User: Which surface of the HAD family phosphatase from Buchananella hordeovulneris does this minibinder cover?

Target: MHEKLPAALLWDMDGTAVDTETYWVEAEQDMAAQFGATWSQAQALQLIGNGLLESARTFKAATGIDLPASEVVDWWISAVRQRVVTEGAPWRPGARELMQLAARHGIKQALVTSSYAVLAHEVAQQAGVFSVIVSGDQVSQLKPAPEGYLTACDLLGVEPSQCVAFEDSPAGVRAAVAAGTRAVAVPFMVDLPRLPQLSWVDSLGQVDIPVLARLAAGEVIDLTK

Starting binder: KKKKIIKVVREALKETGDAIVTNLIFFSLNKDSPKYSLFFKLYSDYIEKHSDKIEKYIDKLKR

Backbone model:
């Protein structure tokens, strides 16, 4: 008797696959300083979970920097990407091990992020496991809309119900559930909603082959303490 | 248009196994858009290195 495994793993990027929040905060503060303004860590943390253009508009309003919001985003993304290039992707605990485990078992993998392609491609190059990348600049509607996850499934040629998705944000878990994936919350910096179809882990390190098989079978699992 | 792009990208994925190449196909259709100018700036060497593969699939989209 053989256990069925997911057809694919669908990975959120910031806060799930990689711990990049510090890089974003520092990029914002560095930009503010370069333009003669201040930007506190408390202000930066309030942007977590927001779209990049929305975050840029908030930042501009607070700092008075007179650049188009799109140029603010480009500045931040370039800085964060350069950190990932020079220091390596800051994988969350268990992320890389799970990516390699899935690859050894022939499980397809996609990166599905509200961040932009320019950063997602760098992370994906370092991961070496993703067949598909769907970034925030490729979709009409960001998370919590399911578009990104549905697009990834279309590109992979798999049904959403055959896929396990990992998320650390309220918008992200809602997107993964709305897409019909086997959504798994991996809490990080924010409280996540309790949804009937949402499974829970404390760490990606808890996800092994038996756990993937249970998720693929449609079980809703809670491995948190 | 989106459905045709997905079909060509799936074909490219099957042949290359390279998600970055498949995304470059996706963005090359919009290369003049200011939305993607940073992407093309930072990945220009990669695009040039893989230009024959990228152009093959772009040509399929024009058919």
């Amino acid at each position: 008797m053989h256990e069925k495994l997911p057809a694919a793993l669908l990975w959120d990027m910031d806060g799930t696959a990689v711990d990049t929040e510090t890089y974003w905060v520092e990029a914002e503060q560095d930009m503010a300083a370069q333009f003669g303004a201040t930007w506190s860590q408390a202000q930066a943390l309030q942007l977590i979970g927001n779209g990049l253009l929305e975050s840029a508009r908030t930042f501009k309003a607070a700092t008075g920097i007179d650049l188009p919001a799109s140029e603010v985003v480009d500045w931040w993304i370039s800085a964060v990407r350069q950190r990932v290039v020079t220091e390596g992707a800051p994988w969350r605990p268990g992320a890389r091990e799970l990516m390699q485990l899935a690859a050894r078992h022939g499980i397809k993998q996609a990166l599905v992020t509200s961040s932009y392609a320019v950063l997602a491609h760098e992370v994906a190059q370092q991961a070496g496991v993703f067949s598909v990348i769907v970034s925030g600049d490729q979709v009409s509607q960001l998370k919590p809309a399911p578009e990104g996850y549905l697009t990834a499934c279309d590109l992979l040629g798999v049904e959403p119900s055959q896929c396990v998705a990992f998320e650390d944000s309220p918008a992200g878990v809602r997107a993964a559930v709305a897409a019909g994936t086997r959504a798994v919350a991996v809490p990080f910096m924010v409280d996540l909603p309790r949804l009937p179809q949402l499974s829970w882990v404390d760490s990606l390190g808890q996800v092994d082959i038996p756990v993937l098989a249970r998720l693929a079978a449609g079980e809703v699992i809670d491995l948190t303490k | 248009k989106k459905k045709k792009i997905i079909k060509v990208v799936r074909e490219a994925l099957k042949e290359t196994g390279d998600a970055i190449v498949t995304n470059l196909i996706f963005f090359s259709l919009n290369k003049d858009s200011p939305k993607y100018s940073l992407f093309f700036k930072l990945y220009s060497d990669y695009i040039e290195k893989h230009s024959d593969k990228i152009e093959k699939y772009i040509d399929k989209l024009k058919r």

Model: It covers a patch of target helices and an adjoining strand. Binder helix 1 lies against target L155, helix 2 spans target H121, I133 and Q138, and helix 3 rests around target A117, V118 and D137. All structures and binding effects here are inferred by computation, not observed.

User: The first candidate has K2->R and N23->T. How does it fare?

Model: It is disfavored by the calculation, so the parent sequence, meaning the best design so far, remains the starting one. Binder K2 forms a salt bridge with target E147, while binder N23 touches target H121 and hydrogen-bonds to Q138 and the I133 backbone. The candidate cannot be placed reliably, leaving its contacts unknown.

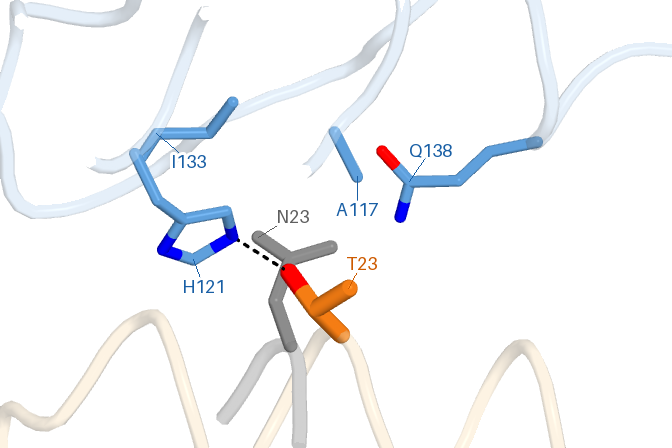
N23->T, with the old side chain gray, the new one orange, and target A117, H121, I133 and Q138 blue. These views use one predicted model apiece and draw its polar contacts as dashes; some don't hold up in repeat predictions, and the text doesn't count them.

User: What about K2->R with F26->W?

Model: Predicted affinity is higher, and both changes enter the parent sequence. R2 keeps the salt bridge and adds hydrogen bonds to target T151 and the Q138 backbone. In helix 2, the larger ring of W26 reaches target T151 as well as Q138. Either change could account for the gain.

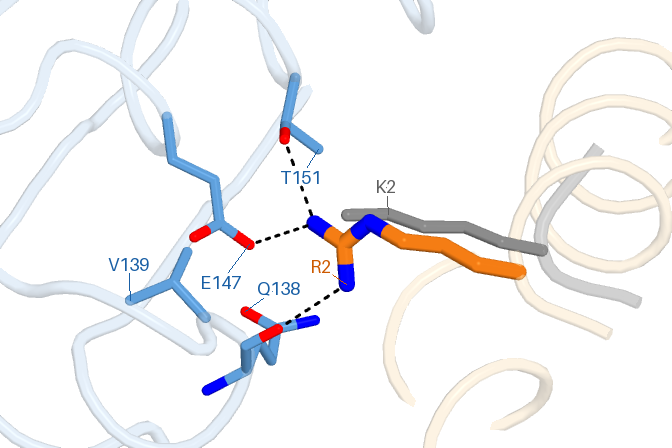
K2->R beside target Q138, E147 and T151.

User: And R2->N with R10->I?

Model: This pair is predicted to be very harmful. It removes both helix 1 arginines, including R10, which lies against target L155 and hydrogen-bonds to the D154 backbone. Shorter side chains may not reach their partners, but there is no dependable model of the complex to check.

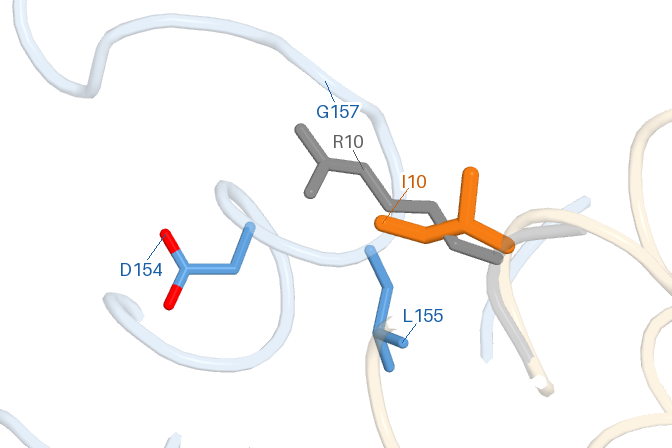
R10->I near target D154 and L155.

User: What happens with N23->T and L42->V?

Model: The calculation favors them, and both are kept. Position 23 trades a hydrogen bond to target Q138 for packing and a hydrogen bond with H121. In helix 3, V42 retains target V118 but gives up R81. Since N23->T also appears in a disfavored candidate, its value may depend on the surrounding sequence, or valine may supply the gain.

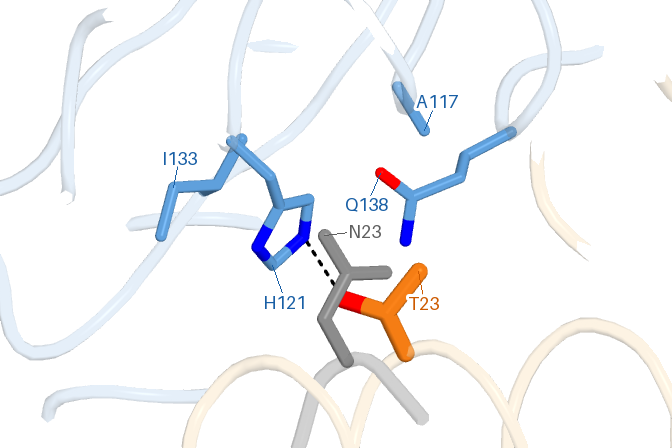
N23->T among target A117, H121, I133 and Q138.

User: How about R10->H with P34->R?

Model: Predicted affinity is much lower. In the parent sequence, R10 meets target D154 and L155, and the loop residue P34 rests on target D137. Losing arginine's reach or proline's rigidity could matter, though the candidate's placement is too uncertain to tell.

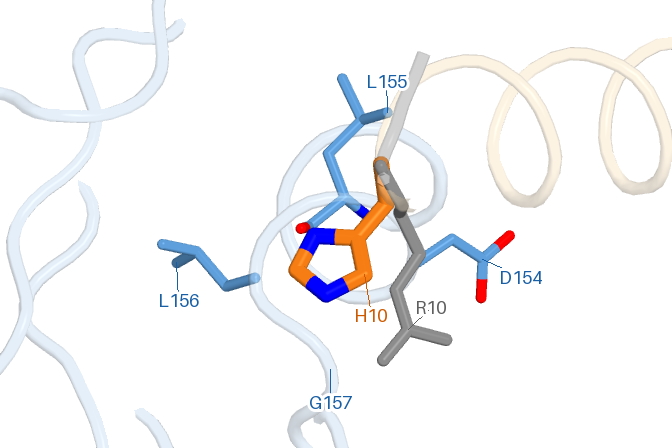
R10->H laid onto the parent sequence's pose, near target D154 and L155.

User: What do A19->P and K35->G do?

Model: They are predicted to be helpful and are carried forward. In helix 2, P19 settles against target S131 and I133, which alanine only grazes. K35 has no lasting contact, while G35 brushes target Y116 and D137. Binder P34 also gains target L53 and Y116, perhaps because glycine lets the neighboring loop adjust.

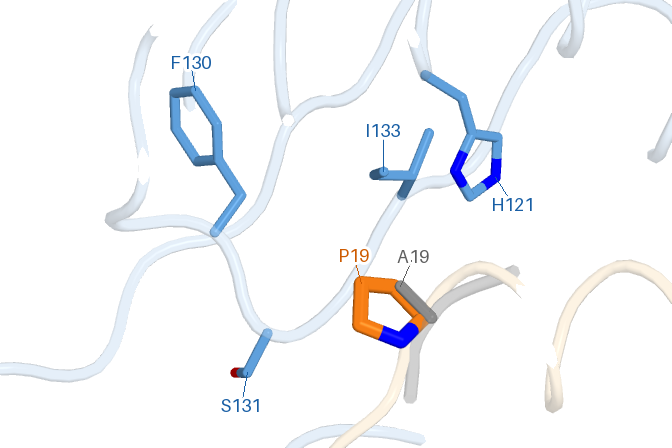
A19->P beside target H121, S131 and I133.

User: And I20->R with F39->V?

Model: This candidate is disfavored by the calculation. R20 lies against target H121 as isoleucine does. In helix 3, however, F39 spans target A117, V118 and H121, whereas V39 reaches only V118. Reduced nonpolar coverage is a plausible cause, though the new charge may contribute.

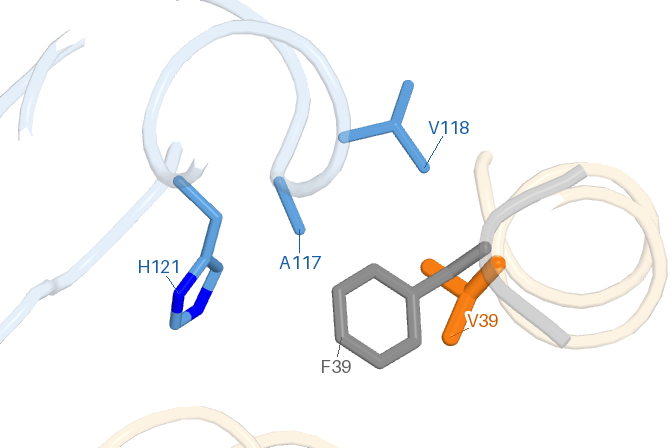
F39->V facing target A117, V118 and H121.

User: What about L13->V and V42->P?

Model: Predicted affinity is lower. V13 in helix 1 meets target V132, which leucine only skims, and P42 adds target R81. Elsewhere, binder I20, L38 and Y43 lose their respective contacts with target H121, I77 and V118. Proline lacks a backbone amide hydrogen and may distort helix 3.

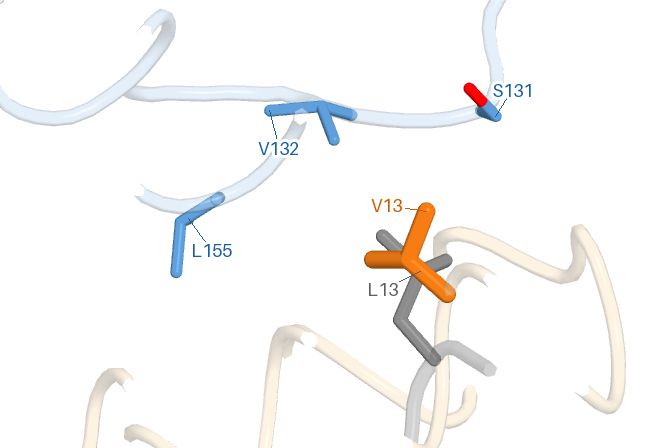
L13->V near target S131, V132 and L155.

User: How do P19->V and K49->E compare?

Model: They are predicted to be harmless, with no clear gain, so the parent sequence stays. V19 keeps proline's contacts with target S131 and I133 and adds H121, suggesting that another compact nonpolar residue fits here. Position 49 in helix 3 makes no persistent contact with either charge.

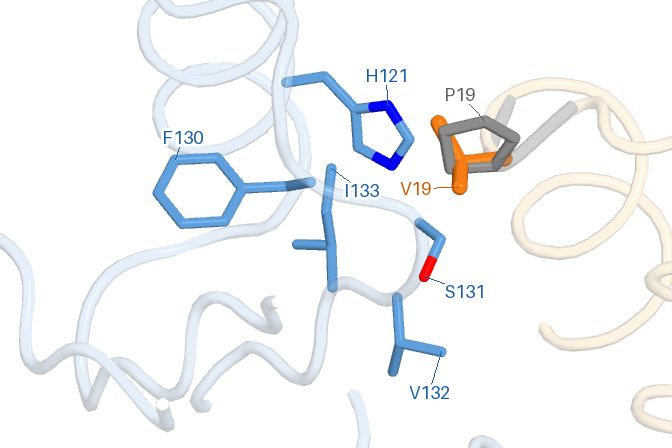
P19->V beside target H121, S131 and I133.

User: And T22->G with S33->A?

Model: The pair is favored by the calculation and joins the parent sequence. Neither residue at position 22 in helix 2 engages the target, and loop residue A33 gives up serine's hydrogen bond to the target D137 backbone. Those contacts do not explain the gain. Binder I6 and W26 both pick up target L155, so a subtle repositioning might.

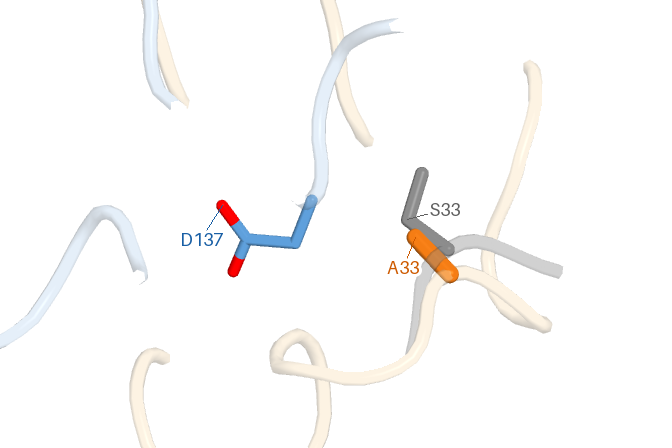
S33->A next to target D137.

User: What comes of A12->V with I20->D?

Model: Together they are predicted to be harmful. Position 12 in helix 1 has no stable contact before or after. D20 replaces isoleucine's packing against target H121 with a hydrogen bond, while binder Y43 loses target H121 and binder W26 loses target L155.

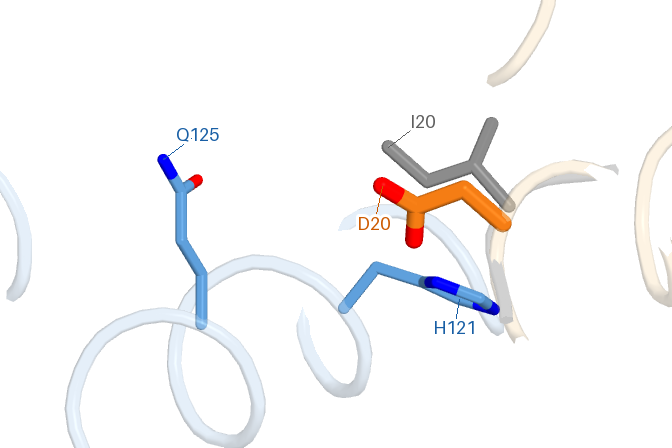
I20->D near target H121 and Q125.

User: Suppose I20->D comes with K14->E?

Model: Predicted affinity is again lower. D20 both touches and hydrogen-bonds to target H121, but binder W26 slips off target T151 and L155. Neither lysine nor glutamate at position 14 in helix 1 holds on to the target.

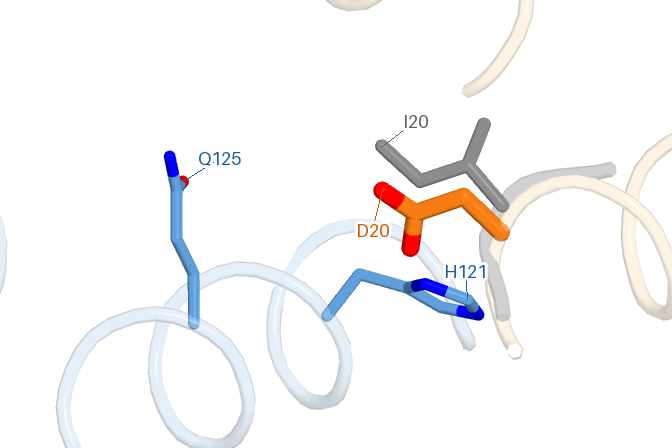
I20->D alongside target H121 and Q125.

User: And I20->D with S44->E?

Model: The calculation strongly disfavors this candidate. Position 44 in helix 3 stays out of the interface. D20 hydrogen-bonds to target H121, while binder T23 loses both its bond and its packing there, which may reflect competition for the histidine.

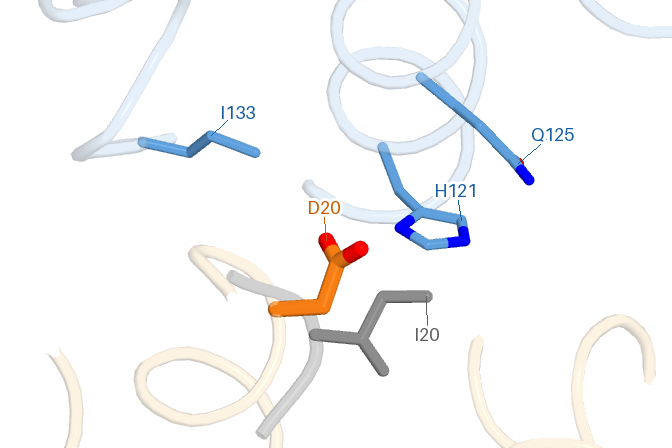
I20->D with target H121, Q125 and I133.

User: What about I20->D with L61->F?

Model: It is predicted to be harmful. Position 61, late in helix 3, forms no regular contact either way. D20 again bonds to target H121, as binder Y43 loses that residue and binder W26 loses target L155. Aspartate is never tried alone, but its partner changes all lie outside the interface, making it the likely common cause.

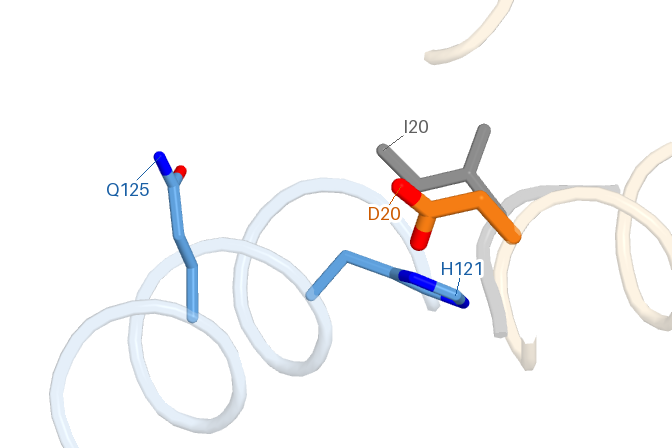
I20->D facing target H121 and Q125.

User: How do W26->Y and G35->K fare?

Model: Predicted affinity is far lower. Y26 keeps tryptophan's packing and backbone hydrogen bond at target Q138 but falls short of T151 and L155. K35 finds no steady partner, and binder P34 loses target Y116. Both the smaller ring and the loss of glycine's flexibility may count.

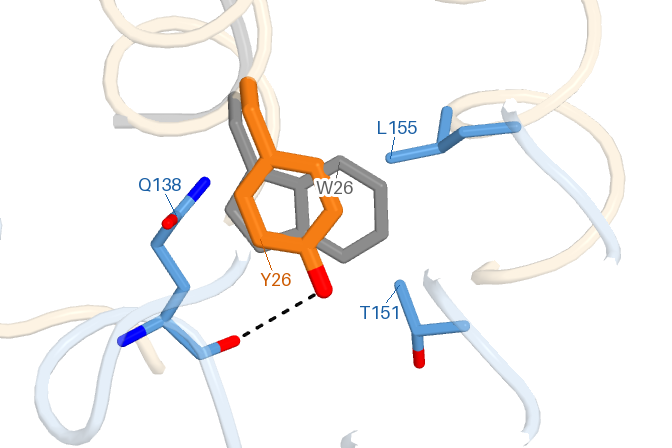
W26->Y beside target Q138, T151 and L155.

User: And F27->N with A33->H?

Model: These are predicted to be very harmful. F27 in helix 2 covers target A117, D137 and Q138, whereas N27 hardly reaches Q138. H33 presses against target Y116 and D137, but binder P34 loses both, so histidine may simply displace its neighbor.

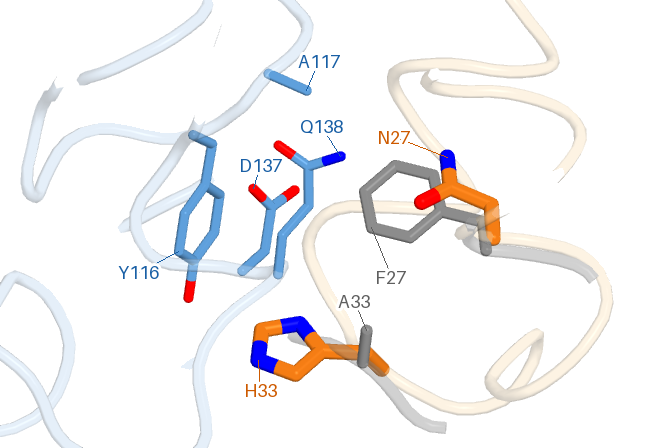
F27->N and A33->H among target Y116, A117, D137 and Q138.

User: What about P19->N with F27->K?

Model: They are heavily disfavored by the calculation. N19 leaves target S131, keeps I133, meets V132 and hydrogen-bonds to the F130 backbone. K27 exchanges aromatic packing for a salt bridge with target D137. Polar groups pay a price for shedding water, and these new bonds may not repay it.

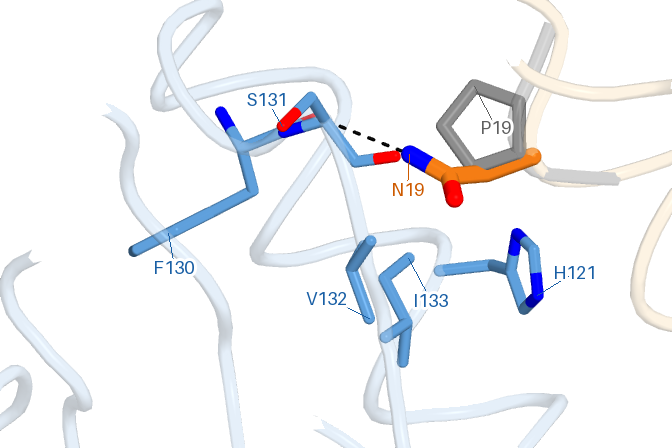
P19->N near target F130, S131, V132 and I133.

User: Which design is best overall?

Model: The one combining K2->R, A19->P, T22->G, N23->T, F26->W, S33->A, K35->G and L42->V. Its predicted affinity is far higher than the starting binder's, and its interface is modelled with confidence.

Final binder: KRKKIIKVVREALKETGDPIVGTLIWFSLNKDAPGYSLFFKVYSDYIEKHSDKIEKYIDKLKR

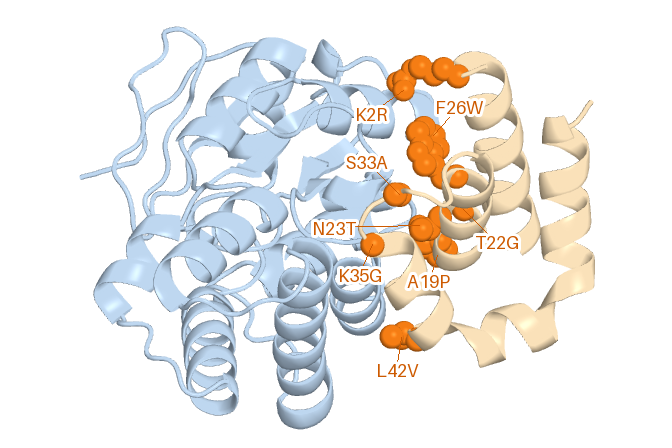
The final complex, with the target pale blue, the binder pale orange and side chains that differ from the start as orange spheres.

User: So what does this target want from a binder?

Model: The predictions favor broad nonpolar packing with a few well-placed polar groups, although paired changes leave individual credit uncertain. Helix 1 suits long arginines at positions 2 and 10, with R2 bonding to target T151 and D154, and binder I6, V9 and R10 covering target L155. Helix 2 suits a compact nonpolar residue at 19, I20 and T23 against target H121, and aromatic W26 and F27 around target Q138. Further along, the predictions favor P34 between small residues, and F39, V42 and Y43 over target V118.

They argue against charge at binder position 20, polar replacements at 27, smaller side chains at 2, 10, 26 or 39, and proline at 42. On this surface, a new hydrogen bond or salt bridge is seldom predicted to make up for lost packing.